# Side-chain replacements in a minibinder against a DinB family protein

The target is a DinB family protein from Deinococci.

Target sequence: MDTEAFYRYLTQARRQLWTTLRAMPDEALSQAVIPTEGARCIKDLVKHVAIVEDGWFRLDLLGQPLVLETFGGEPTSADAYWHHQDEPLESLLAYWEAVESDTLGRWPELMDVVSADRRVPVSEDRLETLSADEVIWHVMQHEVRHTAQVVQMIRLLGRQPPALDLVFLTAH

Starting binder: MDPSDDERLAARLDAIFASARELARNAGSPRDRSTIRFRTYRLLELLDLTDEQAEEAREKLERIFEEVEAEVEARR

Predicted complex (target, then binder):
Amino acid sequence: MDTEAFYRYLTQARRQLWTTLRAMPDEALSQAVIPTEGARCIKDLVKHVAIVEDGWFRLDLLGQPLVLETFGGEPTSADAYWHHQDEPLESLLAYWEAVESDTLGRWPELMDVVSADRRVPVSEDRLETLSADEVIWHVMQHEVRHTAQVVQMIRLLGRQPPALDLVFLTAH
Amino acid sequence: MDPSDDERLAARLDAIFASARELARNAGSPRDRSTIRFRTYRLLELLDLTDEQAEEAREKLERIFEEVEAEVEARR
């Protein structure tokens, strides 16, 4: 499965997840559920997944401003970057959808970066690098990992988790 | 983790924090500081940190950017 096909699976999985989250009480989405995650809530993880894609794809691969900058404004403090329990779910999902729309619209440009074999620095001295292809897979795997954490929080809150299995969401 | 690996990780974290502080101080705009923040958070996520180490690192990074922003505001 190539990167575009897997990204498009992620867009379908997001719709399943978003439907489930919209059906949940807002208080539950703001509740710190898993202690080992630094008491993070579902809303924090939702924003985090979107910010990580926005940052890696726009800043490191595309040379574009963050969607966050043009959609709802940038965080003005460190607290605003990490804590989103007071943000309406609809605002968080609108941001994530805007990131997705920009990513899909720029997918050919992402593939041009991959074809050019561009290196992305990933250490403070900038000597360690990743390929653009490795960055794209990292971002997609990162979303899968955090989505699993969100699903676990949904279960711990006593609610039915979304159906996210790749084999049932993708065409054969 | 053996003590040598702990010492190497701590040194790498210190270098990341020092680099982030210096870059943020020299940034020309709030947008440039935001770019530095996002890249630094991504550097932290590439380390094999325990949940506790990751939380501590994020908290320290937040304090660093808050301190730099206060410094910049105080100069105006």
């Amino acid at each position: 499965m190539d990167t575009e096909a897997f990204y498009r699976y992620l867009t379908q999985a997001r719709r399943q997840l978003w439907t489930t989250l919209r059906a949940m009480p807002d208080e539950a989405l703001s509740q710190a559920v898993i202690p080992t995650e630094g008491a993070r809530c579902i809303k924090d993880l939702v924003k985090h997944v979107a910010i990580v894609e926005d940052g890696w794809f726009r800043l490191d691969l595309l040379g574009q401003p963050l969607v966050l900058e043009t959609f709802g404004g940038e965080p003005t403090s460190a607290d605003a970057y990490w804590h989103h329990q007071d943000e309406p779910l609809e605002s968080l999902l609108a941001y994530w959808e805007a990131v997705e729309s920009d990513t899909l619209g720029r997918w050919p440009e992402l593939m041009d970066v991959v074809s050019a074999d561009r290196r992305v620095p990933v250490s403070e001295d900038r000597l360690e690098t990743l390929s653009a292809d490795e960055v794209i897979w990292h971002v997609m795997q990162h979303e899968v990992r955090h989505t699993a954490q969100v699903v676990q929080m949904i279960r711990l809150l006593g609610r039915q988790p979304p159906a996210l299995d790749l084999v049932f969401l993708t065409a054969h | 983790m053996d003590p040598s690996d702990d010492e190497r990780l701590a040194a790498r974290l210190d270098a990341i924090f020092a680099s982030a502080r210096e870059l943020a101080r020299n940034a020309g705009s709030p947008r440039d500081r935001s770019t530095i923040r996002f890249r630094t958070y991504r550097l932290l996520e590439l380390l094999d940190l325990t949940d506790e180490q990751a939380e501590e690192a994020r908290e320290k990074l937040e304090r660093i950017f808050e301190e730099v922003e206060a410094e910049v505001e105080a100069r105006r």

All structures and outcomes here are computed, not measured, with each effect judged by comparing predicted interfaces.

## Round 1: R37Q

Carrying R37Q, the binder is predicted to bind better than the starting design. The arginine only grazes target P75, whereas glutamine rests against target T76 and hydrogen-bonds to its backbone. The shorter, neutral amide seems to suit this loop's exposed backbone. This variant becomes the working design.

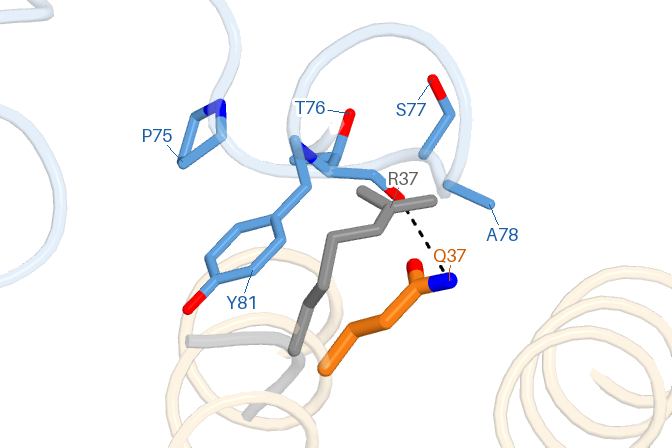
R37Q near target P75, T76 and Y81, with the old side chain in gray, the new one in orange and target residues in blue. Each close-up shows one of several predicted models, with close polar atoms joined by dashes; the description keeps to bonds found in a majority of the models.

## Round 2: Y41F and L43D

If you make Y41F and L43D, predicted binding goes down. Binder Y41 lies against target S77, A78 and Y81 and hydrogen-bonds to the A78 backbone; phenylalanine, lacking the hydroxyl, keeps only Y81. Aspartate at 43 trades leucine's contact with target V122 for S123 and a bond to the E124 backbone, but sits near the like-charged D125. The pose shifts, and either replacement could be responsible. Both are dropped.

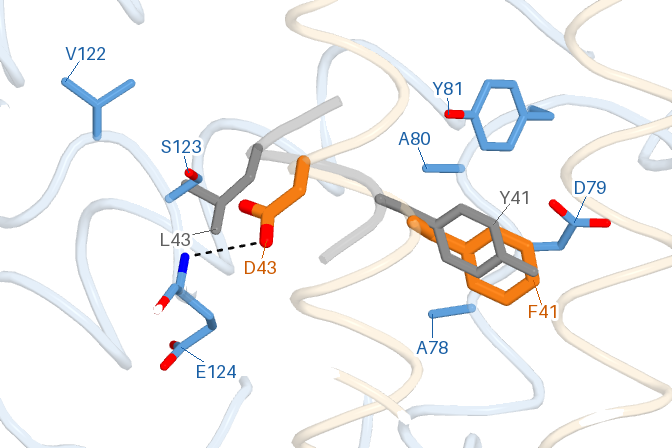
Y41F and L43D with target A78, Y81, V122, S123 and E124.

## Round 3: F38P

The F38P variant is predicted to be a far worse binder than the working design. Binder F38 nestles among target I51, G55, L59, L66, P75 and Y81, and with proline the complex cannot be modelled reliably. Proline probably both empties this hydrophobic pocket and disrupts the binder's second helix. F38 stays.

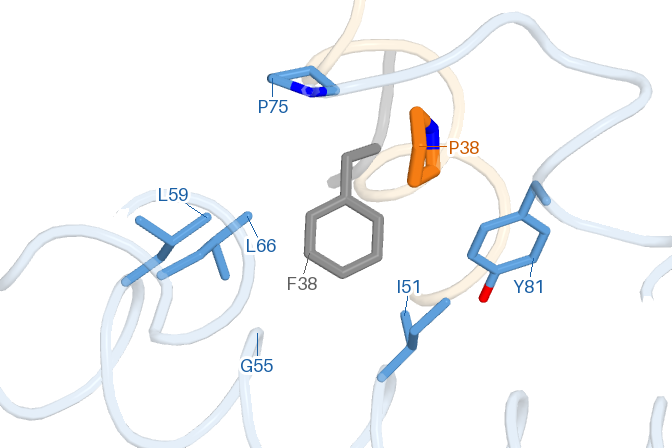
F38P with target I51, G55, L59, L66, P75 and Y81.

## Round 4: L23K

L23K leaves the binder's predicted potency about the same. Neither leucine nor lysine makes a lasting contact with the target from this first-helix position, which fits the lack of effect. The working design is unchanged.

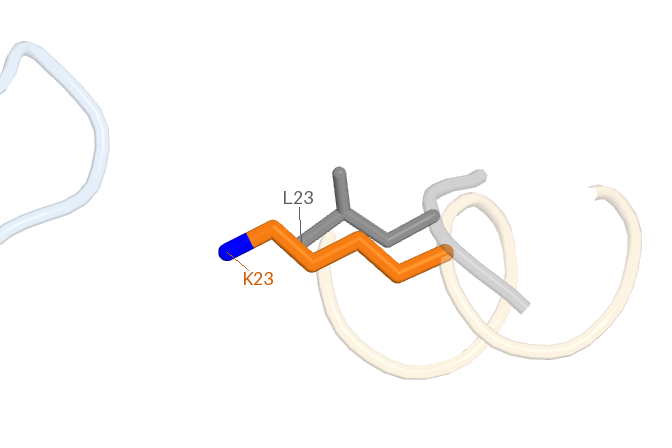
L23K, with no target residue close enough to be drawn.

## Round 5: L43N

With L43N, affinity is expected to decrease. Asparagine hydrogen-bonds to target E124 but gives up leucine's contact with V122. Binder R39 also loses its salt bridge to target D60 and its bond to the P121 backbone. A nonpolar side chain beside V122 appears to be worth more than the new polar contact, so L43 stays.

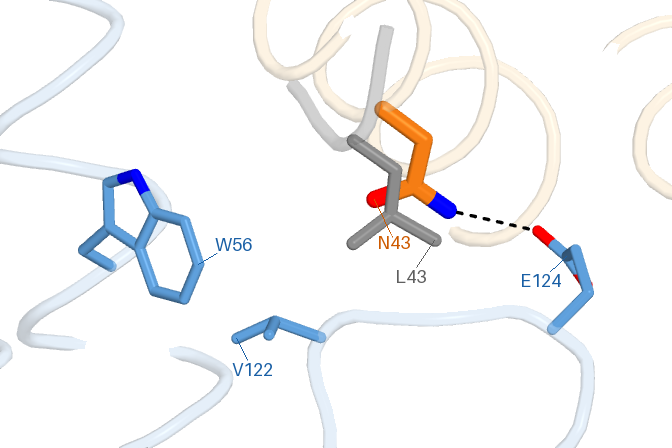
L43N with target W56, V122 and E124.

## Round 6: I16L, L23K and R58Q

I16L, L23K and R58Q together improve predicted binding over the working design. Binder position 16 only brushes target E124, before and after. This time K23 forms a salt bridge with E124, and binder S19 gains a hydrogen bond to it. Q58 loosens arginine's contact with target W82 and just reaches A78.

L23K alone made little difference, so any benefit from it probably depends on its companions. All three are carried forward.

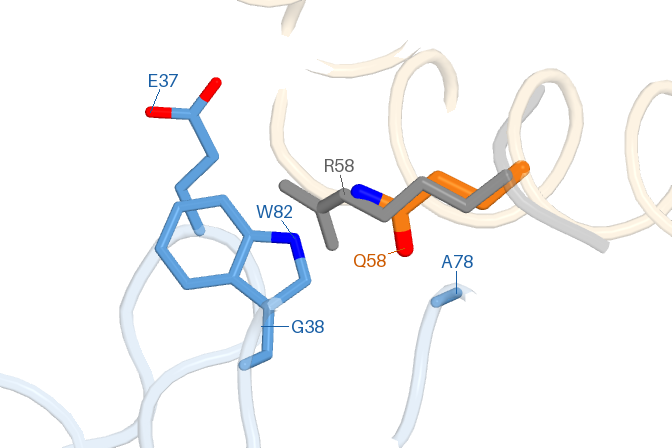
R58Q with target E37, G38, A78 and W82.

## Round 7: D51P and F65Y

Carrying D51P and F65Y, the binder is predicted to bind worse than the working design. Binder D51 lightly touches target T36 and E37, and proline keeps only T36. Position 65 has no stable target contact as either residue. These local changes explain little, though binder R42 and E45 both lose hold of target Y81. Neither replacement is kept.

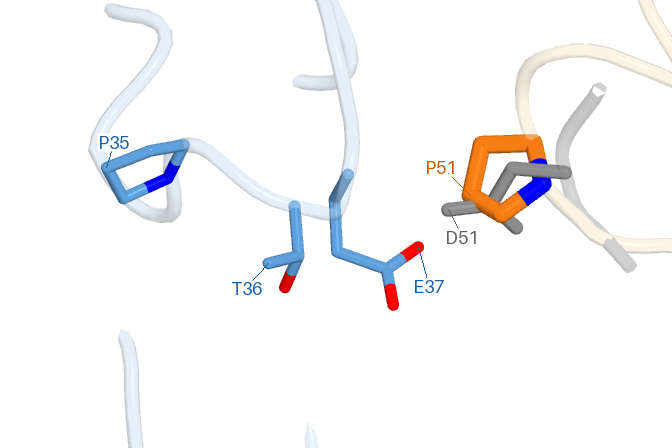
D51P with target P35, T36 and E37.

## Round 8: P30G and L46Y

If you make P30G and L46Y, computed binding goes down. Binder L46 fits against target W56, V122 and H138; tyrosine hydrogen-bonds to H138 but leaves the other two. Binder S19 and K23 also lose their bonds to target E124. Tyrosine may be too large for this spot, although glycine at 30, which makes no regular target contact, could loosen the binder's helix. Both are discarded.

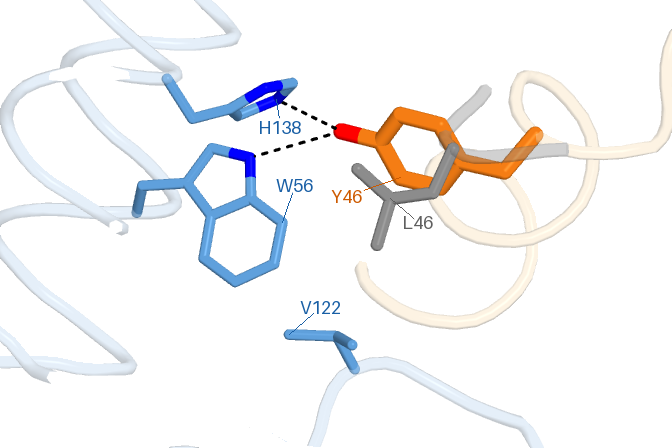
L46Y with target W56, V122 and H138.

## Round 9: Y41K and L43H

The variant with Y41K and L43H is modelled as a far worse binder than the working design. Lysine reaches target D79 and bonds to its backbone, abandoning tyrosine's contacts with S77, A78 and Y81. Histidine leaves target V122 for W56 and a hydrogen bond to D60. Binder E45 loses its bond to target H48. The new polar contacts apparently cannot make up for the lost packing, and the pair is dropped.

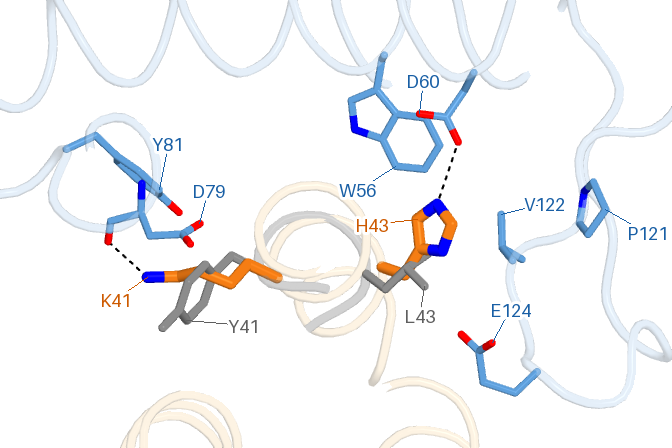
Y41K and L43H with target W56, D60, D79, Y81 and V122.

## Round 10: S34Q and Y41Q

S34Q and Y41Q render the binder much less potent in the prediction. Q34 settles against target T76, which serine only skims. Q41 retains target Y81 but loses S77 and A78, and the bond from binder E45 to target H48 disappears again. The losses point toward position 41, though its effect is not isolated. The working design stands.

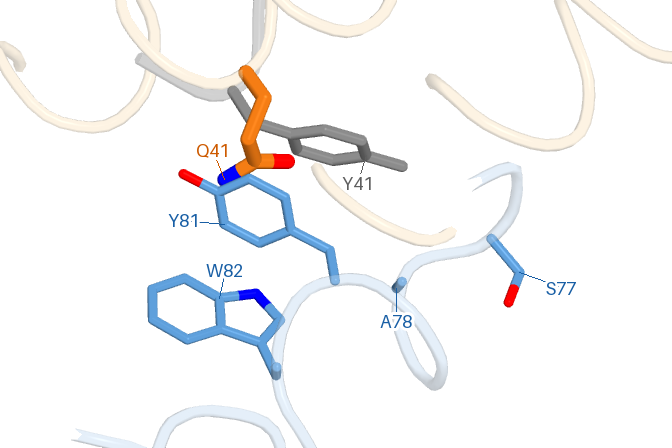
Y41Q with target S77, A78, Y81 and W82.

## Round 11: T40A, L43D and E59R

With T40A, L43D and E59R, affinity is expected to decrease. Binder positions 40 and 59 make no consistent target contact before or after. D43 again swaps target V122 for S123, and the pose shifts. Given the result for L43N alone, losing the leucine is the likeliest cause. None of the three is kept.

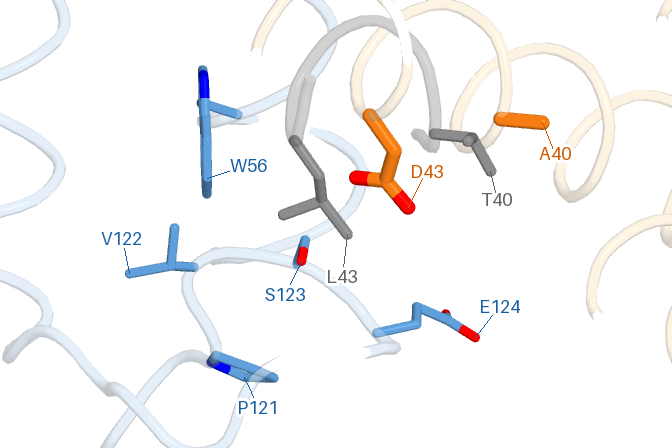
L43D and T40A with target W56, V122, S123 and E124.

## Round 12: L16F, S19G and E62D

L16F, S19G and E62D together improve modelled binding over the working design. The larger F16 leans against target E124, while G19 gives up serine's hydrogen bond to it and binder K23 gains one to its backbone. D62 preserves glutamate's bond to the target A78 backbone and now sits against S77. A shorter acid may fit this loop better, but the credit cannot be divided. All three enter the working design.

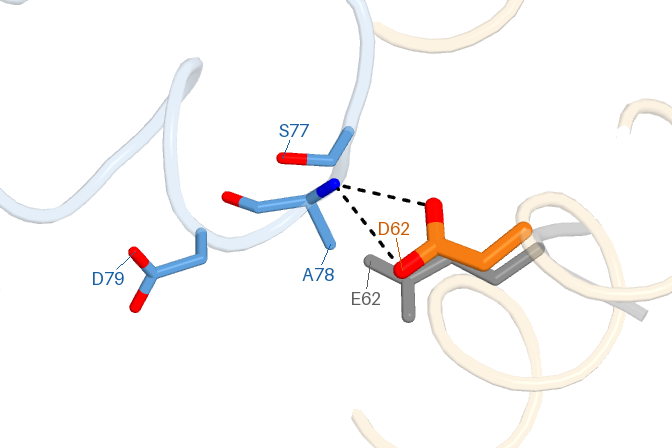
E62D with target S77, A78 and D79.

## Round 13: R12A and R42E

Carrying R12A and R42E, the binder is predicted to bind worse than the working design. Alanine removes the salt bridge to target E128. E42 still lies along target G55 and W56 and bonds to the W56 backbone, but it loses Y81 and puts a negative charge beside D60, arginine's former partner. Both acidic sites plausibly prefer a positive neighbor, and both arginines stay.

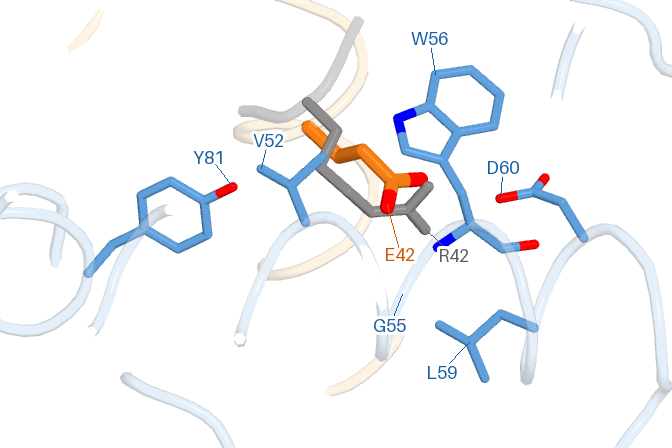
R42E with target G55, W56, D60 and Y81.

## Round 14: F16L and E59R

If you make F16L and E59R, predicted binding goes up. Restoring leucine at 16 lightens the contact with target E124. Where binder E59 has no stable partner, arginine lies against target A78 and forms a salt bridge with D79. Binder L46 also regains target H138.

The new charge pair is a plausible source of the gain, although it comes alongside F16L and did not form in the shifted pose of round 11. Both replacements are carried forward.

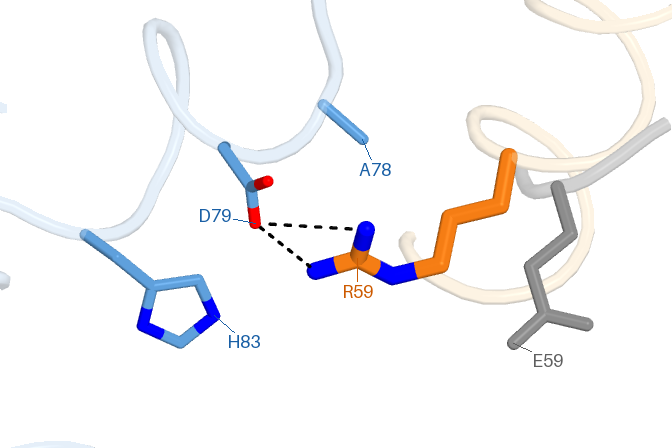
E59R with target A78, D79 and H83.

## Round 15: D51N and D62K

The variant with D51N and D62K is predicted to be a far worse binder than the working design. By now binder D51, despite the nearby acidic target E37, forms a salt bridge with R145, touches W82 and bonds through its backbone to R40. Asparagine replaces all this with a bond to the target T36 backbone. K62 touches target A78 but loses the bond to its backbone and the contact with S77. Either lost acid could matter, and both are retained.

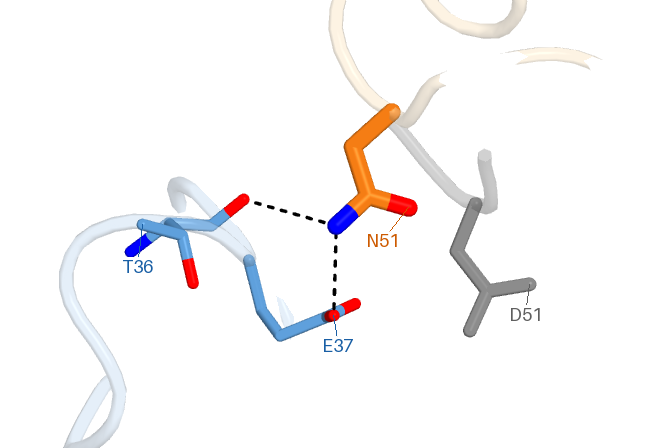
D51N with target T36 and E37, the old binder laid onto the new pose.

## The resulting design

The round 14 design is the best overall, with a confidently modelled interface and far better predicted binding than the start. It carries I16L, S19G, L23K, R37Q, R58Q, E59R and E62D.

Final binder: MDPSDDERLAARLDALFAGAREKARNAGSPRDRSTIQFRTYRLLELLDLTDEQAEEAQRKLDRIFEEVEAEVEARR

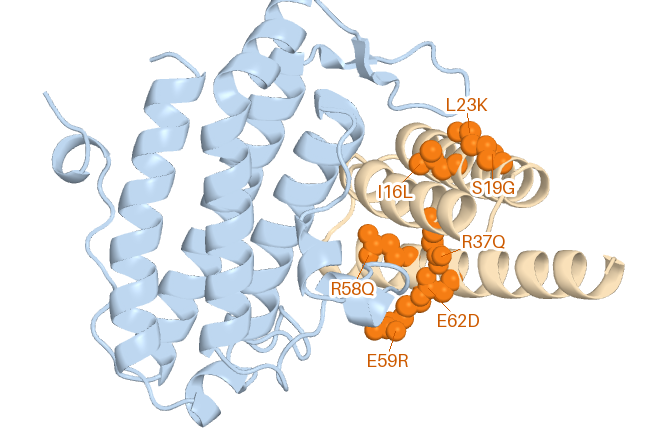
The whole final complex, with the target pale blue, the binder pale orange and side chains that differ from the start as orange spheres.

## What this target wants from a binder

The predictions favor a hydrophobic center on the binder's second helix: F38 in the pocket around target I51, L59 and L66, L43 against V122, and L46 against W56, V122 and H138. Along the target's T76 to A78 stretch, they favor side chains that bond to backbone, namely binder Q37, Y41 and D62. Of these, only Q37 is tested alone.

Around that center, the favored design matches charges. Binder R12, K23, R31 and R59 pair with target E128, E124, E69 and D79, respectively, and binder R39 and R42 share target D60. Binder D51 and E55 meet target R145 and R40.

The predictions argue against proline at binder position 38 and polar residues at 43. With less certainty, since these changes come in pairs, they also disfavor replacing binder Y41, enlarging L46, putting an acid at 42, or removing the acids at 51 and 62. A new hydrogen bond seldom appears to repay the loss of existing packing or a salt bridge.